An antibody Fv against a gammaproteobacterial core-binding domain protein

A tyrosine on a helical face, with an arginine one turn away, lay at the heart of the site, where both antibody chains met it. The target was a core-binding (CB) domain-containing protein from Gammaproteobacteria, possibly a single domain of it. Every structure and outcome here came from prediction, and binding was never measured.

Target: MVESEFEYIEFLVQGGLQNNSAYSYGRYLEAVSRHLDINLNRSTVASDRQVREILARLSETNLAERYKNNCGTALRAYLRFLGQEQSEFRYPEEISNPGNFVEGAIKQITVNSYERDRKARNKAIEIHGLNCFVCTMNFEKIYGEIGIGFIHVHHLIPLHTIDNTYQVNPEKDLVPICPNCHAMLHRSNKPPTIEQLKDAMRKQKSI

Starting Fv: VH: QVQLQESGPGLVKPSETLSLTCTVSGSSLSKWEAHWVRQPPGKGLEGLGVILTTVFFFYNSALMSRVTISKDNSKSQVSLKMSSLTAADTAVYYCAREDSPPDEWVWGQGTTVTVSS VL: DIQMTQSPSSLSASLGDRVTISCSASQGDLEELNWYQQKPDGTVKLLIYYTSNEASGVPSRFSGSGSGTDYTLTISSLQPEDIATYYCQQTMNPPITFGGGTKLEIK

The two are predicted to dock like this:
Amino acid sequence: MVESEFEYIEFLVQGGLQNNSAYSYGRYLEAVSRHLDINLNRSTVASDRQVREILARLSETNLAERYKNNCGTALRAYLRFLGQEQSEFRYPEEISNPGNFVEGAIKQITVNSYERDRKARNKAIEIHGLNCFVCTMNFEKIYGEIGIGFIHVHHLIPLHTIDNTYQVNPEKDLVPICPNCHAMLHRSNKPPTIEQLKDAMRKQKSI
Amino acid sequence: QVQLQESGPGLVKPSETLSLTCTVSGSSLSKWEAHWVRQPPGKGLEGLGVILTTVFFFYNSALMSRVTISKDNSKSQVSLKMSSLTAADTAVYYCAREDSPPDEWVWGQGTTVTVSS
Amino acid sequence: DIQMTQSPSSLSASLGDRVTISCSASQGDLEELNWYQQKPDGTVKLLIYYTSNEASGVPSRFSGSGSGTDYTLTISSLQPEDIATYYCQQTMNPPITFGGGTKLEIK
Repeated sequence: MVESEFEYIEFLVQGGLQNNSAYSYGRYLEAVSRHLDINLNRSTVASDRQVREILARLSETNLAERYKNNCGTALRAYLRFLGQEQSEFRYPEEISNPGNFVEGAIKQITVNSYERDRKARNKAIEIHGLNCFVCTMNFEKIYGEIGIGFIHVHHLIPLHTIDNTYQVNPEKDLVPICPNCHAMLHRSNKPPTIEQLKDAMRKQKSI
Repeated sequence: QVQLQESGPGLVKPSETLSLTCTVSGSSLSKWEAHWVRQPPGKGLEGLGVILTTVFFFYNSALMSRVTISKDNSKSQVSLKMSSLTAADTAVYYCAREDSPPDEWVWGQGTTVTVSS
Repeated sequence: DIQMTQSPSSLSASLGDRVTISCSASQGDLEELNWYQQKPDGTVKLLIYYTSNEASGVPSRFSGSGSGTDYTLTISSLQPEDIATYYCQQTMNPPITFGGGTKLEIK
């Protein structure tokens, strides 16, 4: 049995695969399940290791190599499908460089910026505290010991609007933001202001 | 016991739209693939398409612009619509269901469609 | 598109004969090939699925084999009720395609 096979096929089509090709991927998953007499689901296809073990069992069969390769391609795509909820979740991590998503693209430059930003961050936390500027949550109060000292810092001035010589002022340029509110500020290419996000929350509470 | 029954107009004029209905009894329609297949007189079987849940797949790319397949679970019906009919579309039209495991393929009896002026 | 070529296109055999029908794919290693029986009245039934598995209620005289591009349906001892046209079908790579059919008659 293949769990969520129709949803998997739809995931492939939404990701840009042609409908007929996506249908074939579903057929190859059924083939893996049938030839190995296993159920394919979140518990049996949870890691690259489990996928390699399944494919090793398949390699021991007398089936044609192209057929087995296609089964492998479908099974790796199924692992991505089952893990999409985890991979689509944006970690509420600190963004040291202003703008959108920066992590893997500018690693060396980011490291140098992190050292300057770390001093500015620490100063901003010393000045403003650890409560989120939008929703006021405090991680230590909610999560106890694991939440001690945890907060993100958000840059109020878009860095693309200032020159290379501008020095960050921790008191007026940086504010503490929880990961949830930080993610909301970065949902679009035109982020709301802190006050706009607060207003949205107030309007929702009045309903 | 699962049974499939096709119904349709029998005789249709060229350039019109064919509407066929497959009624399913003995099981829920929502959990299987529903196929449409046709057979022109004296010729072999030709797949038209399949519908899963809401996603519809063409088996015959030459017919892609003229064929629509849909499901109505509340009526236990699968529908085929084919526009711009010609005499070449004269055939027996079958609906079929594929269950998982696929050893439960069930075909309808077929309905004859004649496209003639 | 994968074209399925059946041979022979028609066949006459005697009761009790072993009958073999071939199906060849234009490309690919399919491994999943179905065989259907269409009776003279037009009713269609699945005989073999996944190359070699007998469908429910199918007599044991029907068997399937093959791999890659070449597949075979065998009737080990022909019976009167086996008068039909037989079709192969590939389902792995849409468009799903059928063979041209083999019309089986009894002498």

Numbering runs sequentially along each chain. Antibody residues are labelled heavy or light, and unlabelled residues belong to the target. At the start, heavy CDR-H2 rested on Phe6, Ile9 and Tyr23, heavy Glu33 and Glu98 formed salt bridges with Arg27, and the light chain reached from Asn20 to Tyr67. Each step was compared with the parent sequence, the best design up to that point.

The first step was light D29I + T91D. Light Asp29, in CDR-L1, had rested against Ala64, while light Thr91, in CDR-L3, only grazed Tyr23 and Arg27. The pair ranked worse and was dropped. The variant could not be placed reliably on the target, so no contacts were available to explain the result.

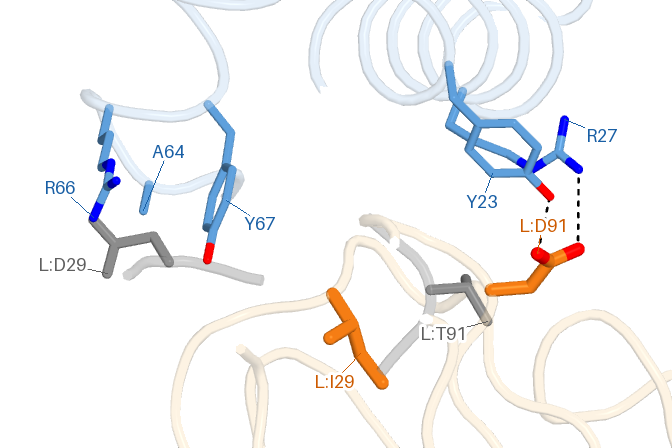
Light D29I + T91D near target Tyr23, Arg27 and Ala64, with old side chains in gray, new ones in orange and target residues in blue. Dashes in these pictures mark polar contacts in a single prediction; the description keeps to bonds found in a majority of the models.

Heavy F57N replaced a CDR-H2 ring that lay against Asn19 and Tyr23. This brought a large predicted loss, and the parent sequence stayed. The binding mode became uncertain, probably because a small polar amide could not cover the tyrosine as phenylalanine had.

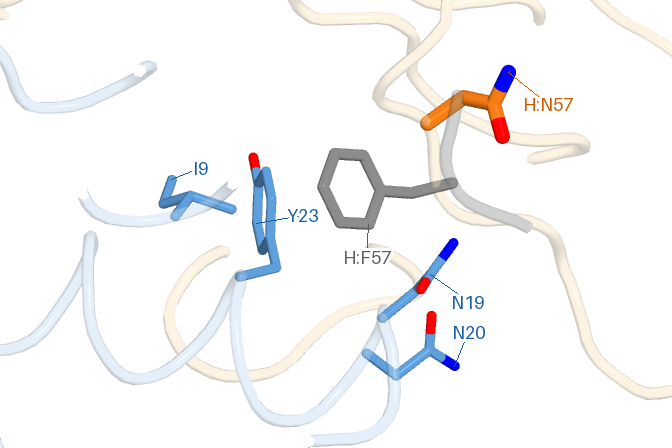
Heavy F57N laid onto the earlier design's pose, beside target Asn19 and Tyr23.

In light E32F + P94L, the CDR-L1 glutamate had formed a salt bridge with Arg34, and the CDR-L3 proline had sat against Asn20 and Tyr23. The variant ranked far better and became the parent sequence. Light Phe32 lay across Arg27, Glu30 and Ala31. Light Leu94 kept the proline's partners and added a backbone hydrogen bond to Asn20, while light Glu31 gained hydrogen bonds to His35 and Tyr67. Covering the nonpolar stems of charged side chains may have been worth more than the salt bridge, although the two replacements' shares could not be separated.

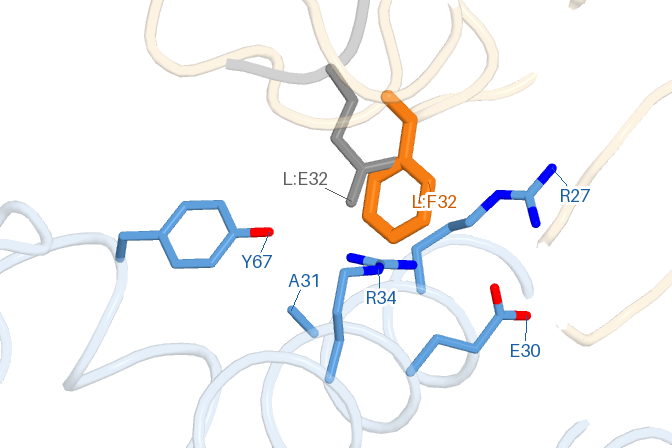
Light E32F near target Arg27, Glu30, Ala31 and Arg34, with the old binder laid onto the new pose.

Light L94M then exchanged the leucine lying against Asn20 and Tyr23. Predicted affinity decreased, so leucine stayed. Methionine touched the same residues but lacked the backbone hydrogen bond, suggesting that leucine seated the loop better than this more flexible side chain.

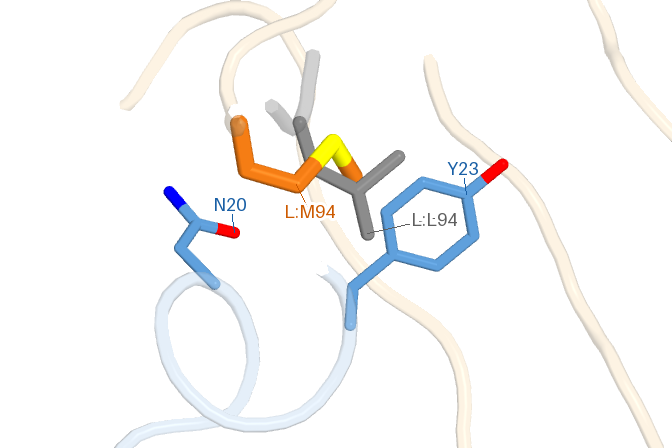
Light L94M beside target Asn20 and Tyr23.

Next came light Q27W + M92L. Light Gln27, in CDR-L1, had no lasting partner, whereas light Met92, in CDR-L3, leaned on Arg27 and Tyr28 and hydrogen-bonded through its backbone to Ser24. The result was a predicted gain, and both were carried forward. Light Trp27 reached Arg66 and light Leu92 preserved methionine's contacts, although the Fv shifted and light Thr91 lost a hydrogen bond to Arg27. Tryptophan pairs well with arginine, but either replacement could have been responsible.

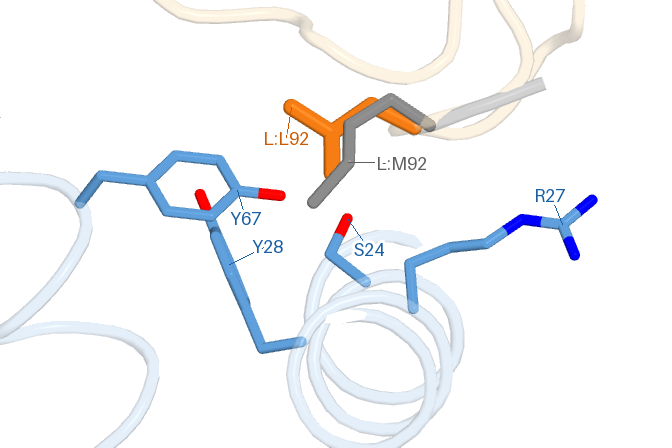
Light M92L among target Ser24, Arg27, Tyr28 and Tyr67.

Light N93Q lengthened a CDR-L3 amide that hydrogen-bonded to Ser24. The ranking was essentially unchanged, and asparagine was retained. Glutamine only brushed Ser24, the Fv moved, and heavy Glu33 left Phe6. That hydrogen bond apparently mattered little.

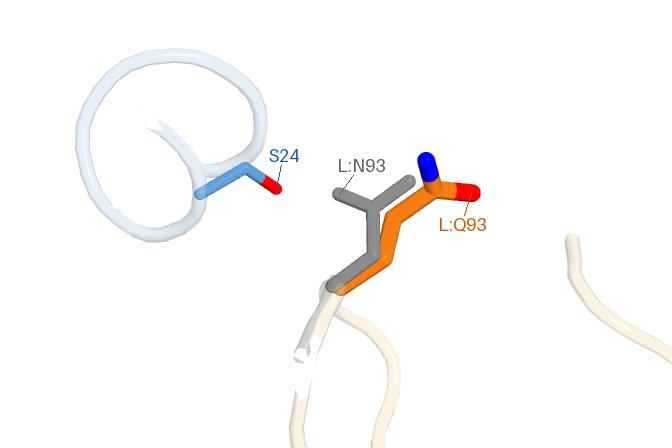
Light N93Q beside target Ser24, with the old binder laid onto the new pose.

Light E31L removed a CDR-L1 carboxylate that formed a salt bridge with Arg34 and hydrogen bonds with His35 and Tyr67. It was predicted to weaken binding and was not kept. Leucine settled against Ala31 and Arg34, and light Asn93 lost its bond to Ser24. Despite added CDR-H2 contacts, nonpolar packing seemed a poor substitute for an acid among these hydrogen-bond donors.

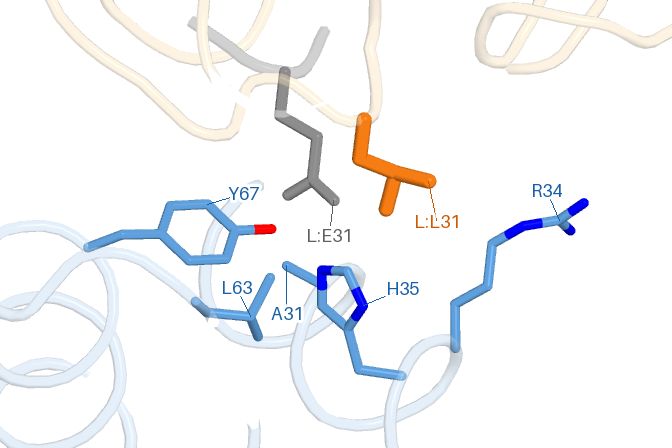
Light E31L among target Ala31, Arg34, His35 and Tyr67.

The following step combined heavy T54E + light T91D. Heavy Thr54, in CDR-H2, had scarcely reached Glu103, and light Thr91 had a backbone hydrogen bond to Arg27. The combination ranked worse and was set aside. Heavy Glu54 found no stable partner, while light Asp91 added a salt bridge to Arg27 and a hydrogen bond to Tyr23. However, the Fv shifted, separating light Trp27 from Arg66 and light Leu92 from Arg27. The lost packing may have outweighed the new bonds, though light T91D was never tested alone.

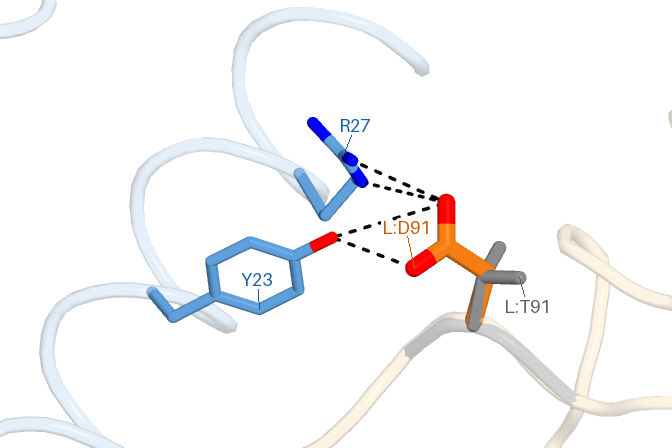
Light T91D near target Tyr23 and Arg27, with the old binder laid onto the new pose.

Heavy F56Y + light E31L altered a CDR-H2 ring resting on Ile9 and Glu10, together with the glutamate engaging Arg34, His35 and Tyr67. Predicted affinity decreased sharply, leaving the parent sequence in place. In a shifted complex, heavy Tyr56 touched Glu10 and Val13 instead of Ile9, and light Leu31 again offered only packing. Because light E31L alone had cost less, the added hydroxyl probably did further harm.

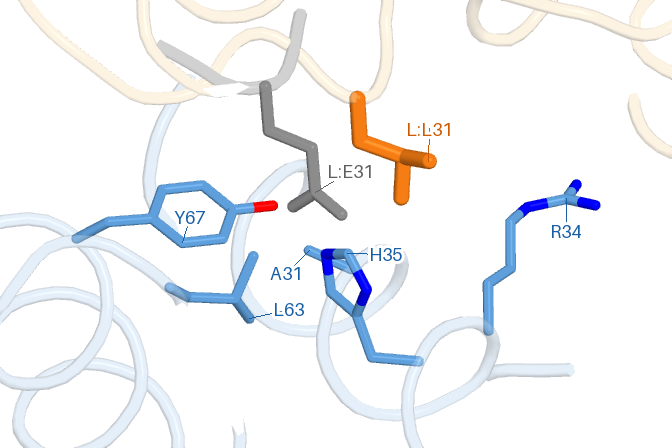
Light E31L near target Ala31, Arg34, His35 and Tyr67.

Heavy S100R replaced a CDR-H3 serine that made only glancing contact with Glu5. It was predicted to strengthen binding and entered the parent sequence. The arginine formed salt bridges with Glu5 and Glu30, lay against Phe6 and hydrogen-bonded to Tyr23. Elsewhere, heavy Lys31 paired with Glu7 and heavy Thr53 with Glu10. Reaching both glutamates presumably outweighed repulsion from nearby Arg27.

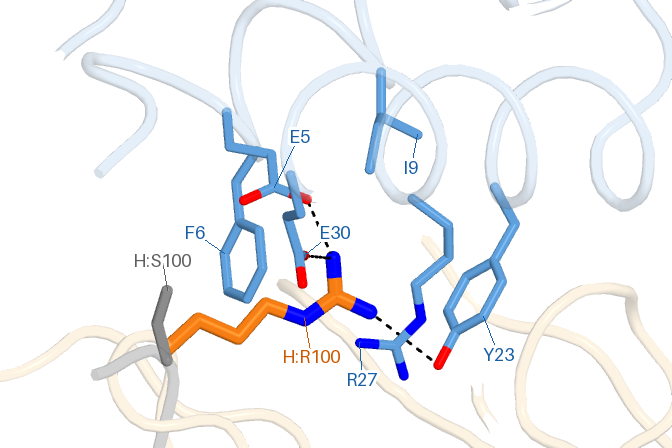
Heavy S100R among target Glu5, Phe6, Tyr23, Arg27 and Glu30.

Light F32A + I96V shortened the side chain covering Arg27, Glu30 and Ala31 and a CDR-L3 isoleucine touching Tyr23. A large predicted loss followed, and neither was adopted. Both smaller residues fell out of regular contact with the target, suggesting that bulk was needed at one or both positions.

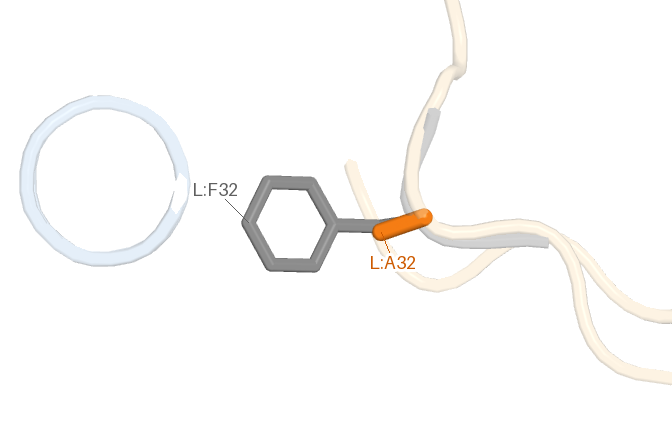
Light F32A, with the old binder laid onto the new pose and no target residue drawn.

Heavy D103S neutralized a CDR-H3 aspartate that paired with Arg34 but also sat near Glu30. Predicted affinity held about level, and aspartate stayed. Serine merely skimmed Arg27, so the lost attraction and the relieved repulsion may have cancelled.

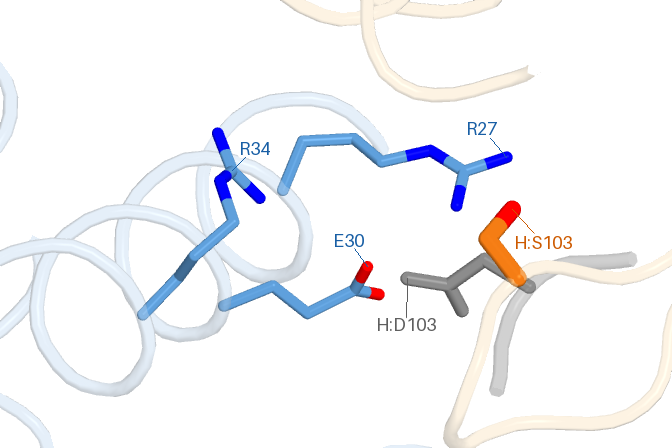
Heavy D103S near target Arg27, Glu30 and Arg34.

Heavy R100F + light Y49D replaced the arginine bridging Glu5 and Glu30 and a framework tyrosine in faint contact with Arg34. This variant ranked far worse and was discarded. No dependable complex emerged. Losing the salt bridges was a plausible cause, but the framework replacement could also have contributed.

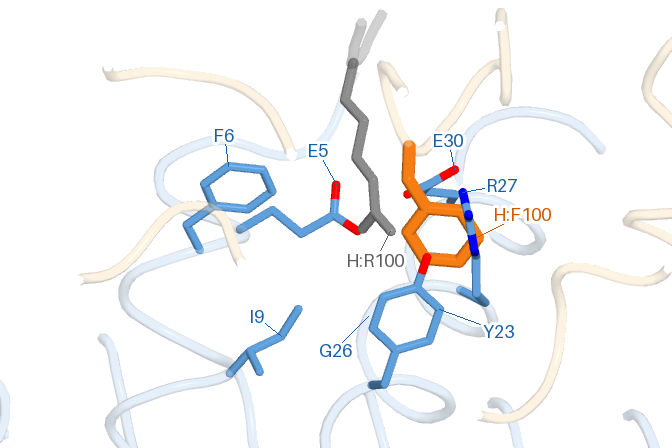
Heavy R100F laid onto the earlier design's pose, among target Glu5, Phe6, Tyr23, Arg27 and Glu30.

Light F32L + N53Y changed the ring over Arg27, Glu30 and Ala31 and a CDR-L2 asparagine at the fringe of Arg34. The outcome was a predicted loss, so the parent sequence stood. Light Tyr53 lay against Arg34 and hydrogen-bonded to His35, but light Leu32 touched only Arg27 and Tyr67. Heavy Arg100 also lost its Glu30 salt bridge and Tyr23 hydrogen bond. The ring may have helped organize this shared patch, though the replacements were not tested separately.

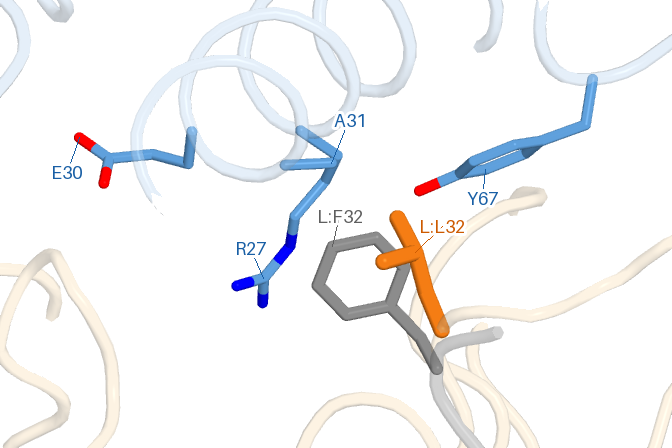
Light F32L near target Arg27, Glu30, Ala31 and Tyr67.

The best design carried heavy S100R and light Q27W + E32F + M92L + P94L. It ranked far better than the start, with a confidently predicted interface.

Final Fv: VH: QVQLQESGPGLVKPSETLSLTCTVSGSSLSKWEAHWVRQPPGKGLEGLGVILTTVFFFYNSALMSRVTISKDNSKSQVSLKMSSLTAADTAVYYCAREDRPPDEWVWGQGTTVTVSS VL: DIQMTQSPSSLSASLGDRVTISCSASWGDLEFLNWYQQKPDGTVKLLIYYTSNEASGVPSRFSGSGSGTDYTLTISSLQPEDIATYYCQQTLNLPITFGGGTKLEIK

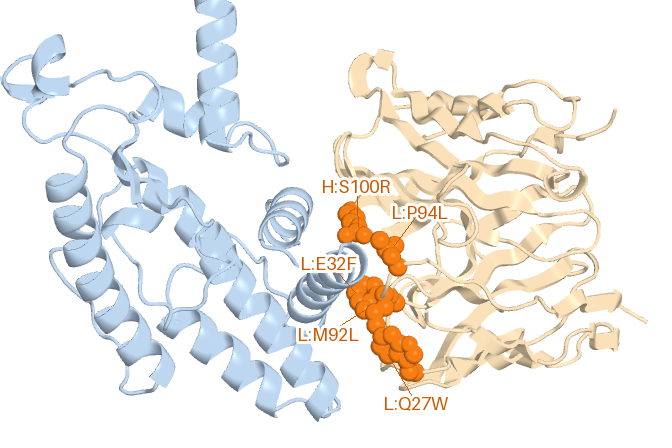
The final complex, with the target in pale blue, the Fv in pale orange and side chains that differ from the start as orange spheres.

The predictions favored nonpolar cover around Phe6, Ile9 and Tyr23, with phenylalanine retained at heavy 56 and 57, leucine at light 94 and isoleucine at light 96. They also favored an aromatic ring at light 32 over Arg27, Glu30 and Ala31, and, as a pair, light Trp27 by Arg66 and light Leu92 by Tyr28. Charge was best placed as arginine at heavy 100, between Glu5 and Glu30, and glutamate at light 31, facing Arg34, His35 and Tyr67. Light 93 and heavy 103 tolerated the replacements tried. The modelled results argued against shrinking light 32, making the CDR-H2 phenylalanines more polar, replacing either well-matched charge with a nonpolar side chain, or combinations containing aspartate at light 91.